# Substitutions in a nanobody against MalR

The target is the putative regulatory protein MalR, possibly a single domain of it: MIDFESKFGKCPMYYTMSAVEGKWKWIILWEIYKAEVIRYNKLREELQPIAHKTLSKQLKELETSKLIHREQYNEVPPKVEYSLTNEGKTLIPILELMYQWGEKHIPKKE

The starting nanobody, numbered sequentially rather than by an antibody scheme: DVQLQESGGGLVQAGGSLRLSCAASGSIDSLMKIGWWRQAPGKEREFVARIFLKEDIGLADSVKGRFTISIDSAENTLALQMNRLKPEDTAVYYCFAYKGGDYWGQGTQVTVSS

In silico complex, binder last:
């Protein structure tokens, strides 16, 4: 039996989709790009109604994929900030195209 | 390529004000994001303020209420108005922009004396 990973593990499209899968990772990258630097609590506020556990998991996966940088500062209470890595910035042209497509296709009311 | 040139830095007493300007070689209106970072001696660069899509303004918590960022489209310049300056604001201030990559100015020194 050929599983999905055996068949698509080296496919560039599948690789991209696996690294940035689901609705949250793309919009997290967009919000970090937009803000330049953003604190965890502010990011969670922007993404309501996302649960704490979901956001933490998504951020960890993005960090593991080397797309975002997490910085913790020694203060009380600790400050945690996120920014895009150099590799994460290579996705910005894709994000811009996604934004432009969405801008043109969001239904207008009124 | 985007060429960025800062001006307006200098020495100022605590509590004072200073206005930084950044001239861009291409149209500022064509940039999705433009803003300011700063770097104090021995520290990493720190985000200060940016404008996204010409109207969406973000400022670092440490400067909210004291700094204002704006674009003058007629002059094709980005400005940073800095009020109630503190010694902690002492740094080299860099203009930055994104257009297919990061672009930085050469920086302008701001020194706030107590």
């Amino acid at each position: 039996m050929i599983d999905f990973e055996s068949k698509f593990g080296k496919c560039p499209m599948y690789y991209t989709m696996s690294a940035v899968e689901g609705k949250w990772k793309w919009i997290i990258l967009w919000e970090i790009y937009k803000a330049e630097v953003i604190r965890y609590n502010k990011l969670r506020e922007e993404l309501q109604p996302i649960a704490h556990k979901t956001l933490s998991k998504q951020l960890k996966e993005l960090e593991t994929s080397k797309l975002i940088h997490r910085e913790q500062y020694n203060e009380v209470p600790p400050k945690v900030e996120y920014s895009l890595t150099n590799e994460g910035k290579t996705l910005i042209p894709i994000l811009e195209l996604m934004y432009q497509w969405g801008e043109k296709h969001i239904p207008k009311k009124e | 390529d985007v060429q960025l040139q800062e001006s307006g830095g200098g020495l100022v007493q605590a509590g004072g004000s200073l206005r930084l300007s950044c001239a861009a070689s291409g149209s500022i209106d064509s940039l999705m994001k433009i803003g300011w970072w700063r770097q104090a001696p021995g520290k990493e660069r720190e985000f200060v303020a940016r404008i996204f899509l010409k109207e969406d303004i973000g400022l670092a918590d440490s400067v909210k209420g004291r700094f204002t960022i704006s674009i003058d489209s007629a002059e094709n310049t980005l400005a940073l108005q800095m009020n109630r300056l503190k010694p902690e604001d002492t740094a080299v201030y860099y203009c930055f922009a994104y257009k297919g990559g990061d672009y930085w100015g050469q920086g302008t020194q701001v020194t706030v004396s107590s």

Every structure and binding effect described here was predicted by computation, not measured.

1. The first variant combined K33R, F52Y and F96R. In CDR1, Lys33 lay against target Tyr33, hydrogen-bonded to its backbone and formed a salt bridge with target Glu36. Phe52 in CDR2 rested on target Trp30, Tyr33 and Lys34, and Phe96 in CDR3 on Glu36. Predicted binding was far weaker than for the starting design. No reliable complex emerged, and the loss could not be assigned to any one substitution.

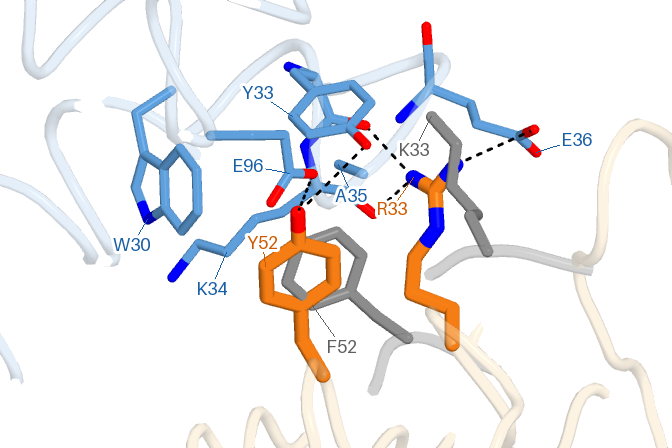
K33R and F52Y near target Trp30, Tyr33, Lys34 and Glu36, with old side chains gray, new ones orange and target residues blue. Here and below, any dashes link polar atoms that lie close in one sampled model; the text goes by what most predictions agree on, which may be fewer bonds.

2. K33R was next made alone, changing the lysine that bridged target Tyr33 and Glu36. Computed binding fell far below that of the start, again without a dependable pose. Arginine keeps the charge, so its larger, flat guanidinium probably fitted poorly where the compact amino group had sat.

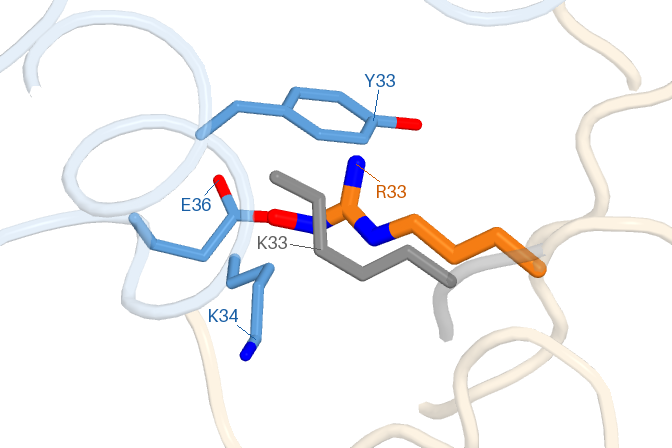
K33R beside target Tyr33, Lys34 and Glu36.

3. D102Y replaced a CDR3 aspartate that formed a salt bridge with target Lys89. It was predicted to strengthen binding, and the variant became the working design. Tyr102 lay against target Lys89 and Glu36 and hydrogen-bonded to the latter, so a ring with a hydroxyl apparently offered more than the ion pair had. Meanwhile, binder Tyr98 gained contact with target Tyr33, and binder Met32 lost its close packing there.

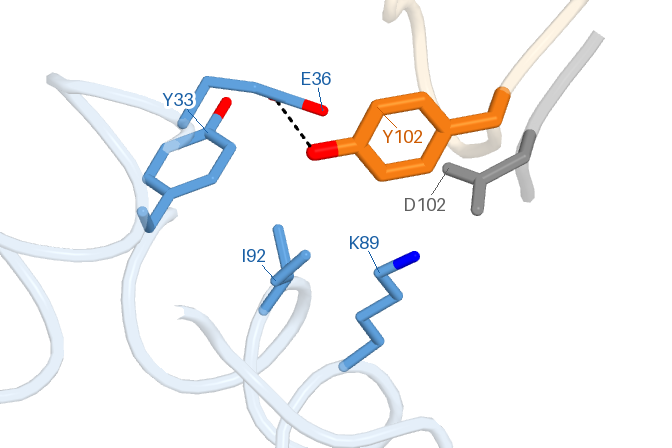
D102Y with target Glu36 and Lys89.

4. L53I altered a CDR2 leucine that now only grazed target Tyr99. Computed binding was essentially unchanged, and the leucine stayed. Isoleucine made the same marginal contact, which presumably left little to distinguish the two isomers.

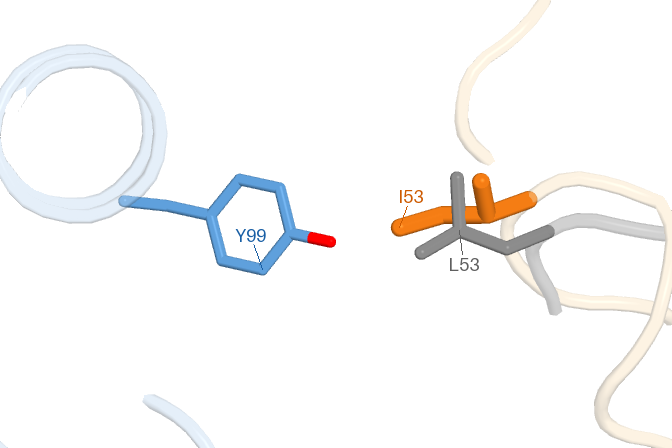
L53I near target Tyr99.

5. Y102E put an acid in place of the tyrosine touching target Glu36 and Lys89. This variant scored below the working design and was set aside. Glu102 paired with Lys89, and the backbone of binder Gly100 gained a hydrogen bond to target Glu96, but position 102 no longer engaged Glu36. A carboxylate can neither donate the tyrosine's hydrogen bond nor supply its flat surface, which likely explained the drop.

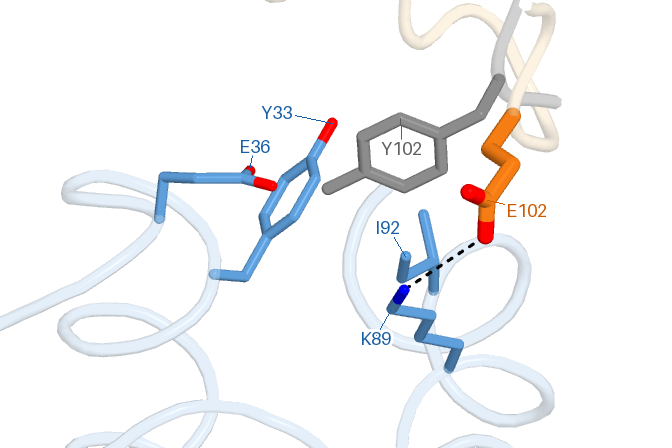
Y102E with target Glu36 and Lys89.

6. K33H, F52E and Y102E together changed the lysine bound to target Tyr33 and Glu36, the phenylalanine on target Trp30, Tyr33 and Lys34, and the tyrosine between target Glu36 and Lys89. Computed binding went down sharply, and the nanobody could not be placed with confidence. Y102E alone had cost less, suggesting that one or both of the other substitutions added to the damage.

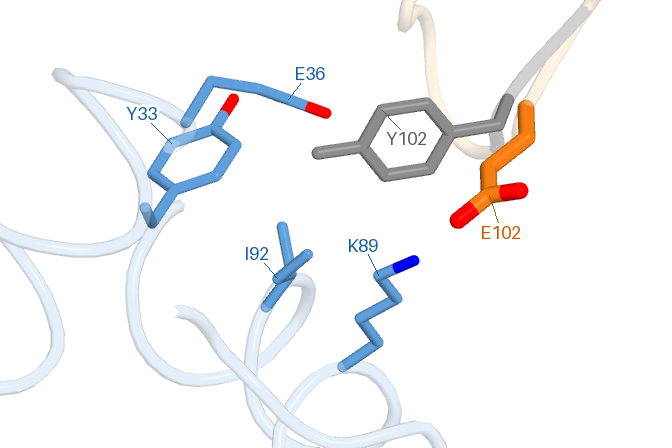
Y102E near target Glu36 and Lys89, with the variant superposed on the earlier design's pose.

7. D29N, L31I and M32R all fell in CDR1. Asp29 and Leu31 had no persistent target contacts, while Met32 brushed target Trp30, Tyr33 and Glu96. Predicted binding was stronger, and all three entered the working design. Asn29 and Ile31 still made no steady contact, but Arg32 formed a salt bridge with Glu96. That pairing was a plausible source of the gain, although this variant could not separate the three substitutions.

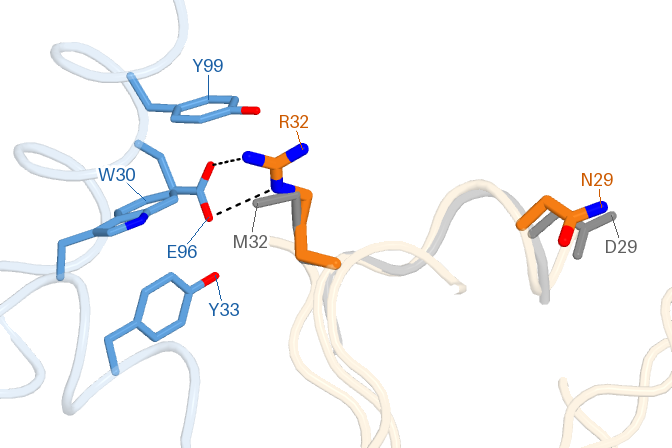
M32R and D29N, shown with target Trp30, Tyr33, Glu96 and Tyr99.

8. D56E lengthened the CDR2 acid that was paired with target Lys34. The variant scored about level with the working design, so Asp56 was kept. Glu56 made the same salt bridge, the flexible lysine presumably accommodating the extra methylene.

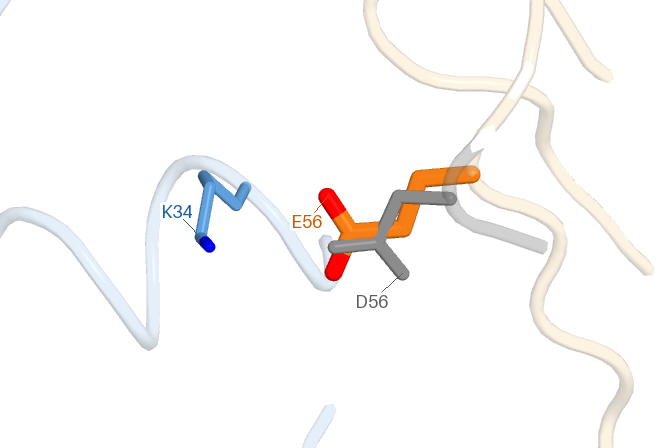
D56E with target Lys34.

9. R50H replaced a CDR2 arginine that touched target Ala35 and hydrogen-bonded to the backbone of both Ala35 and target Lys34. It was predicted to diminish binding greatly. His50 kept the Ala35 packing and the bond to Lys34, losing only the other hydrogen bond. Histidine is short and mostly neutral, so reduced reach or charge near these backbone carbonyls may have mattered more than that one bond.

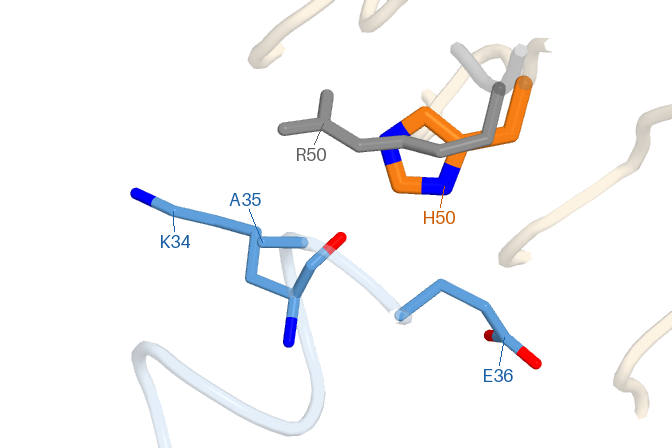
R50H beside target Lys34, Ala35 and Glu36.

10. R32M, L53A and Y102D changed the arginine paired with target Glu96, the leucine skimming target Tyr99, and the tyrosine contacting target Glu36 and Lys89. Predicted binding was much weaker than for the working design, with no trustworthy pose. Restoring the starting residues at 32 and 102 gave up two sets of contacts at once, though each substitution's share remained unknown.

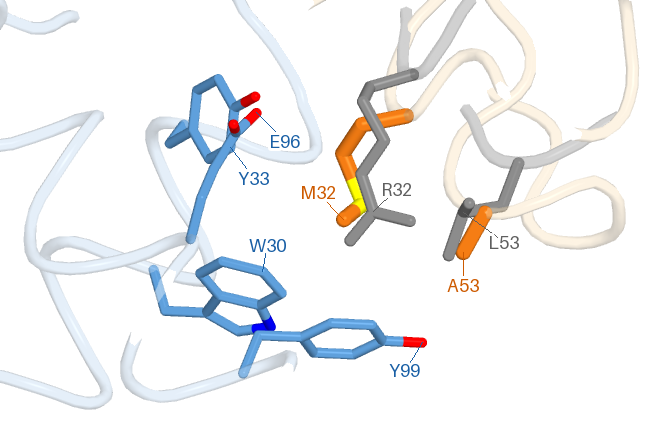
R32M and L53A near target Trp30, Tyr33, Glu96 and Tyr99.

11. K33L put a hydrophobic side chain where lysine had packed against target Tyr33 and made polar bonds to its backbone and to target Glu36. Computed binding dropped steeply, and no convincing complex formed. Leucine has no amino group for those bonds. Taken with K33R, this suggested that the site needed both the charge and the shape of lysine.

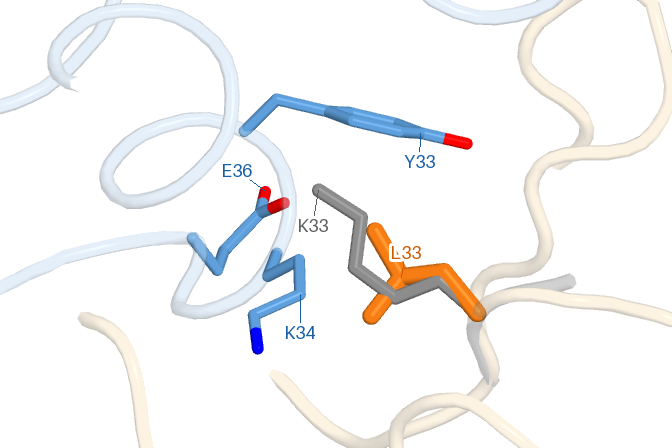
K33L near target Tyr33, Lys34 and Glu36, with the variant overlaid on the earlier design's pose.

12. F96T shrank the CDR3 residue lying against target Glu36. The substitution was predicted to weaken binding and was not retained. Thr96 made no lasting target contact, and although binder Lys33 packed more closely on Glu36, binder Trp37 and Tyr102 both lost their hydrogen bonds to it. The phenyl ring had probably helped hold the glutamate in position for these partners.

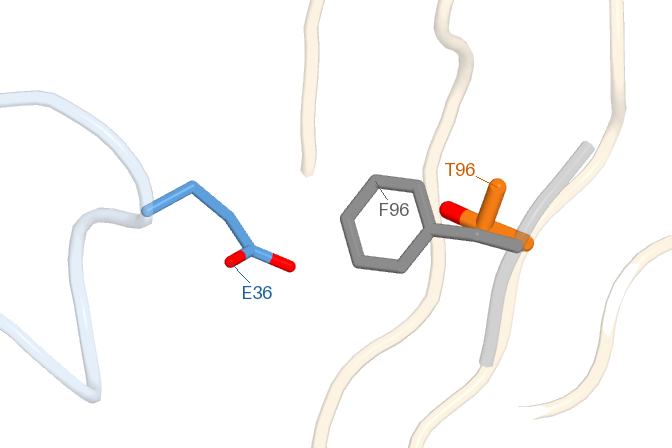
F96T with target Glu36.

13. L53A, now on its own, trimmed the leucine that had only a glancing contact with target Tyr99. Computed binding went up, and Ala53 joined the working design. The alanine had no steady target contact, so the contacts did not explain the gain. Perhaps a bulky side chain at this edge, whether leucine or isoleucine, hindered the seating of CDR2.

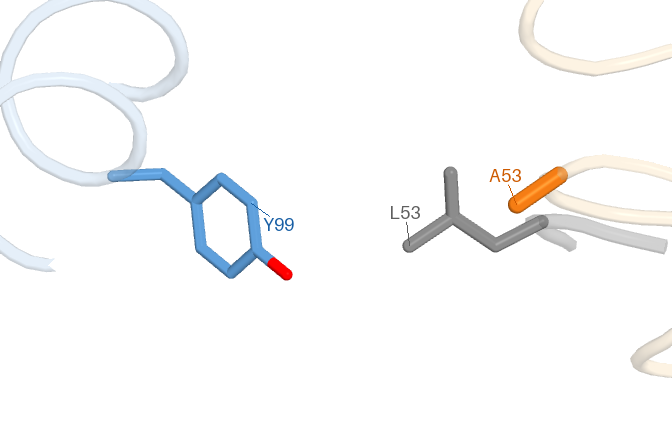
L53A near target Tyr99.

14. R32M, Y98R and Y102D replaced the arginine bound to target Glu96 and two CDR3 tyrosines: Tyr98, resting on target Tyr33 and Ile92, and Tyr102, contacting target Glu36 and Lys89. The variant scored far below the working design and had no reliable pose. It shared two reversions with variant 10, which cast suspicion on that pair and left the effect of Y98R unresolved.

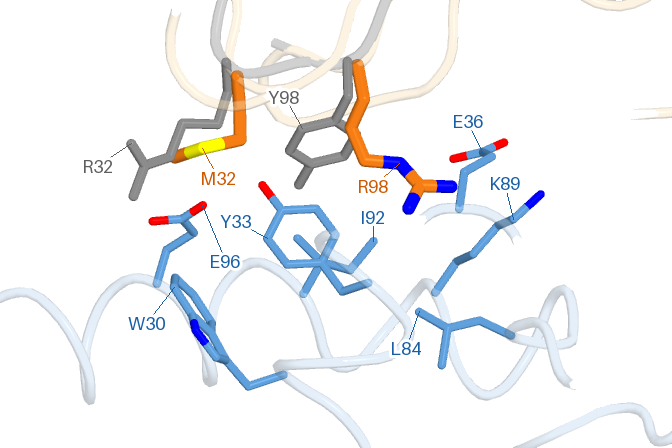
R32M and Y98R near target Tyr33, Ile92 and Glu96, with the variant laid over the earlier design's pose.

15. R50K exchanged the arginine bonded to the backbone of target Lys34 and Ala35 for another basic residue. Predicted binding held about steady, and Arg50 remained. Lys50 kept the Lys34 hydrogen bond and Ala35 packing but lost the bond to Ala35, just as histidine had. That bond therefore looked dispensable, and a long, positively charged side chain seemed the real requirement.

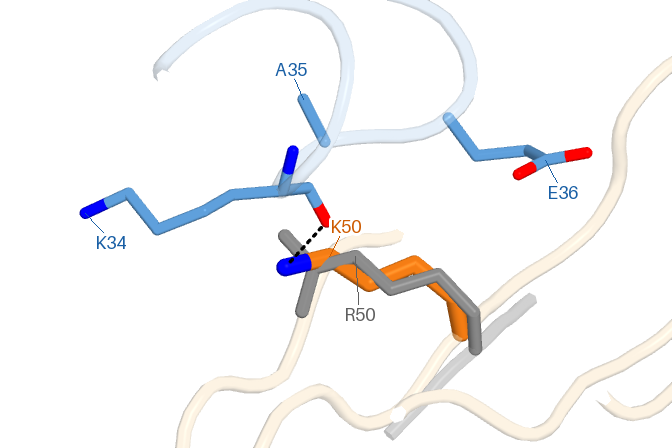
R50K beside target Lys34, Ala35 and Glu36.

16. R32L replaced the CDR1 arginine that lay along target Glu96 and formed a salt bridge with it. Predicted binding was far weaker. Leu32 packed against target Tyr33 instead, evidently a poor exchange for the ion pair. As a single substitution, it supported the view that Arg32 had contributed to the gain in variant 7.

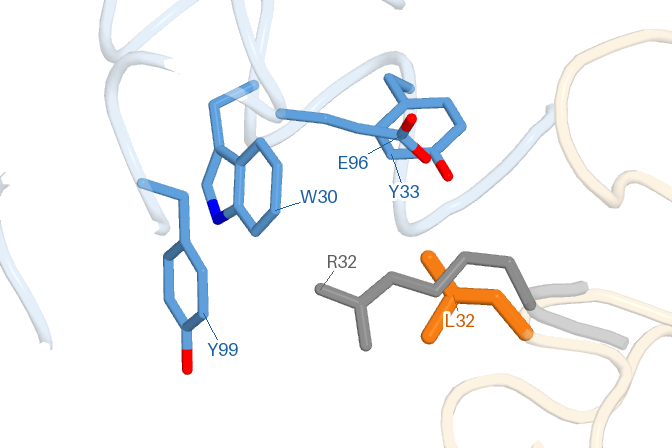
R32L with target Tyr33 and Glu96.

17. Y98F removed the hydroxyl from the CDR3 ring resting on target Tyr33 and Ile92. Computed binding went down, so the tyrosine stayed. Phe98 touched the same two residues, and the contacts offered no explanation for the hydroxyl's apparent value.

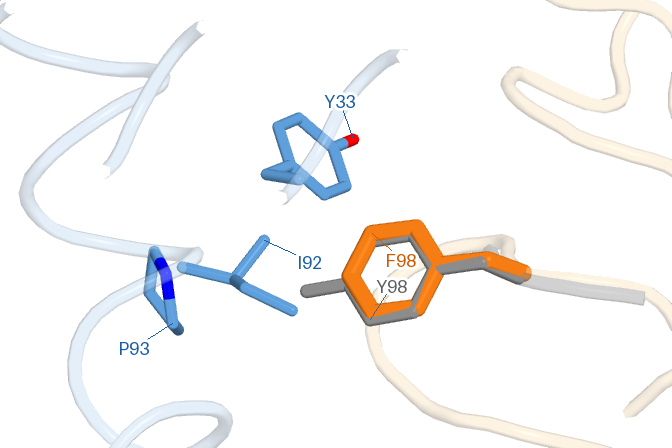
Y98F with target Tyr33, Ile92 and Pro93.

18. F52K introduced a positive charge where the CDR2 phenylalanine met target Trp30, Tyr33 and Lys34. It was predicted to weaken binding severely, and the complex could not be modelled reliably. A lysine would lack the ring's broad nonpolar face and might also be repelled by Lys34.

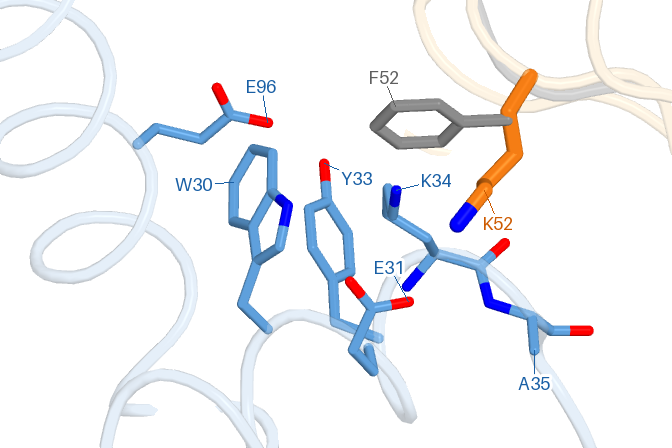
F52K near target Trp30, Tyr33 and Lys34, with the variant superposed on the earlier design's pose.

19. F52V offered the same target patch of Trp30, Tyr33 and Lys34 a smaller hydrophobic residue in place of phenylalanine. This variant scored far below the working design, also without a credible pose. Hydrophobicity alone seemed insufficient, since a short, branched valine probably could not span the surface that the ring had covered.

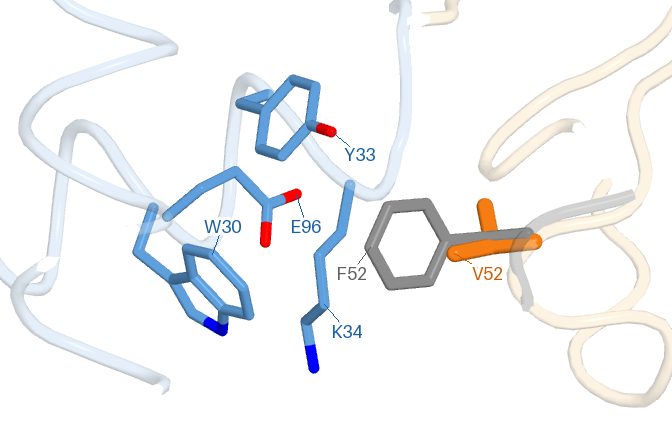
F52V near target Trp30, Tyr33 and Lys34, with the variant overlaid on the earlier design's pose.

The best design overall was variant 13, carrying D29N, L31I, M32R, L53A and D102Y. Its interface was modelled with confidence, and its predicted binding was far stronger than that of the start.

Final sequence: DVQLQESGGGLVQAGGSLRLSCAASGSINSIRKIGWWRQAPGKEREFVARIFAKEDIGLADSVKGRFTISIDSAENTLALQMNRLKPEDTAVYYCFAYKGGYYWGQGTQVTVSS

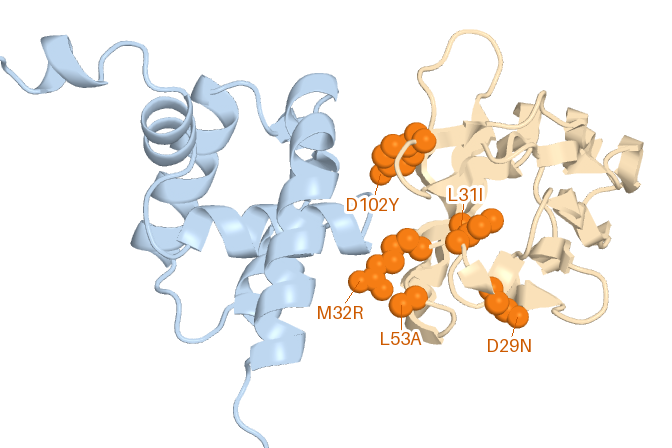
The final complex, with the target pale blue, the binder pale orange and side chains that differ from the start as orange spheres.

The predictions favor a binder that surrounds target Glu36, with lysine at 33 for the salt bridge, phenylalanine at 96 for packing, and tyrosine at 102 to donate a hydrogen bond while touching target Lys89. Framework Trp37 and Phe47 complete this cluster, and Asp61 pairs with target Arg39, though none of these three was varied.

Along the target helix bearing Trp30, Tyr33 and Lys34, they favor phenylalanine at binder position 52 and a long basic residue, arginine or lysine, at 50 for the backbone. The helix bearing target Ile92 and Glu96 is best met by tyrosine at 98 and arginine at 32. Alanine is preferred at 53, and either acid serves at 56.

The changes to avoid are arginine or leucine at binder position 33, leucine at 32, histidine at 50, lysine or valine at 52, threonine at 96, phenylalanine at 98 and an acid at 102. Even a substitution that preserves charge or packing can lower predicted binding to this target.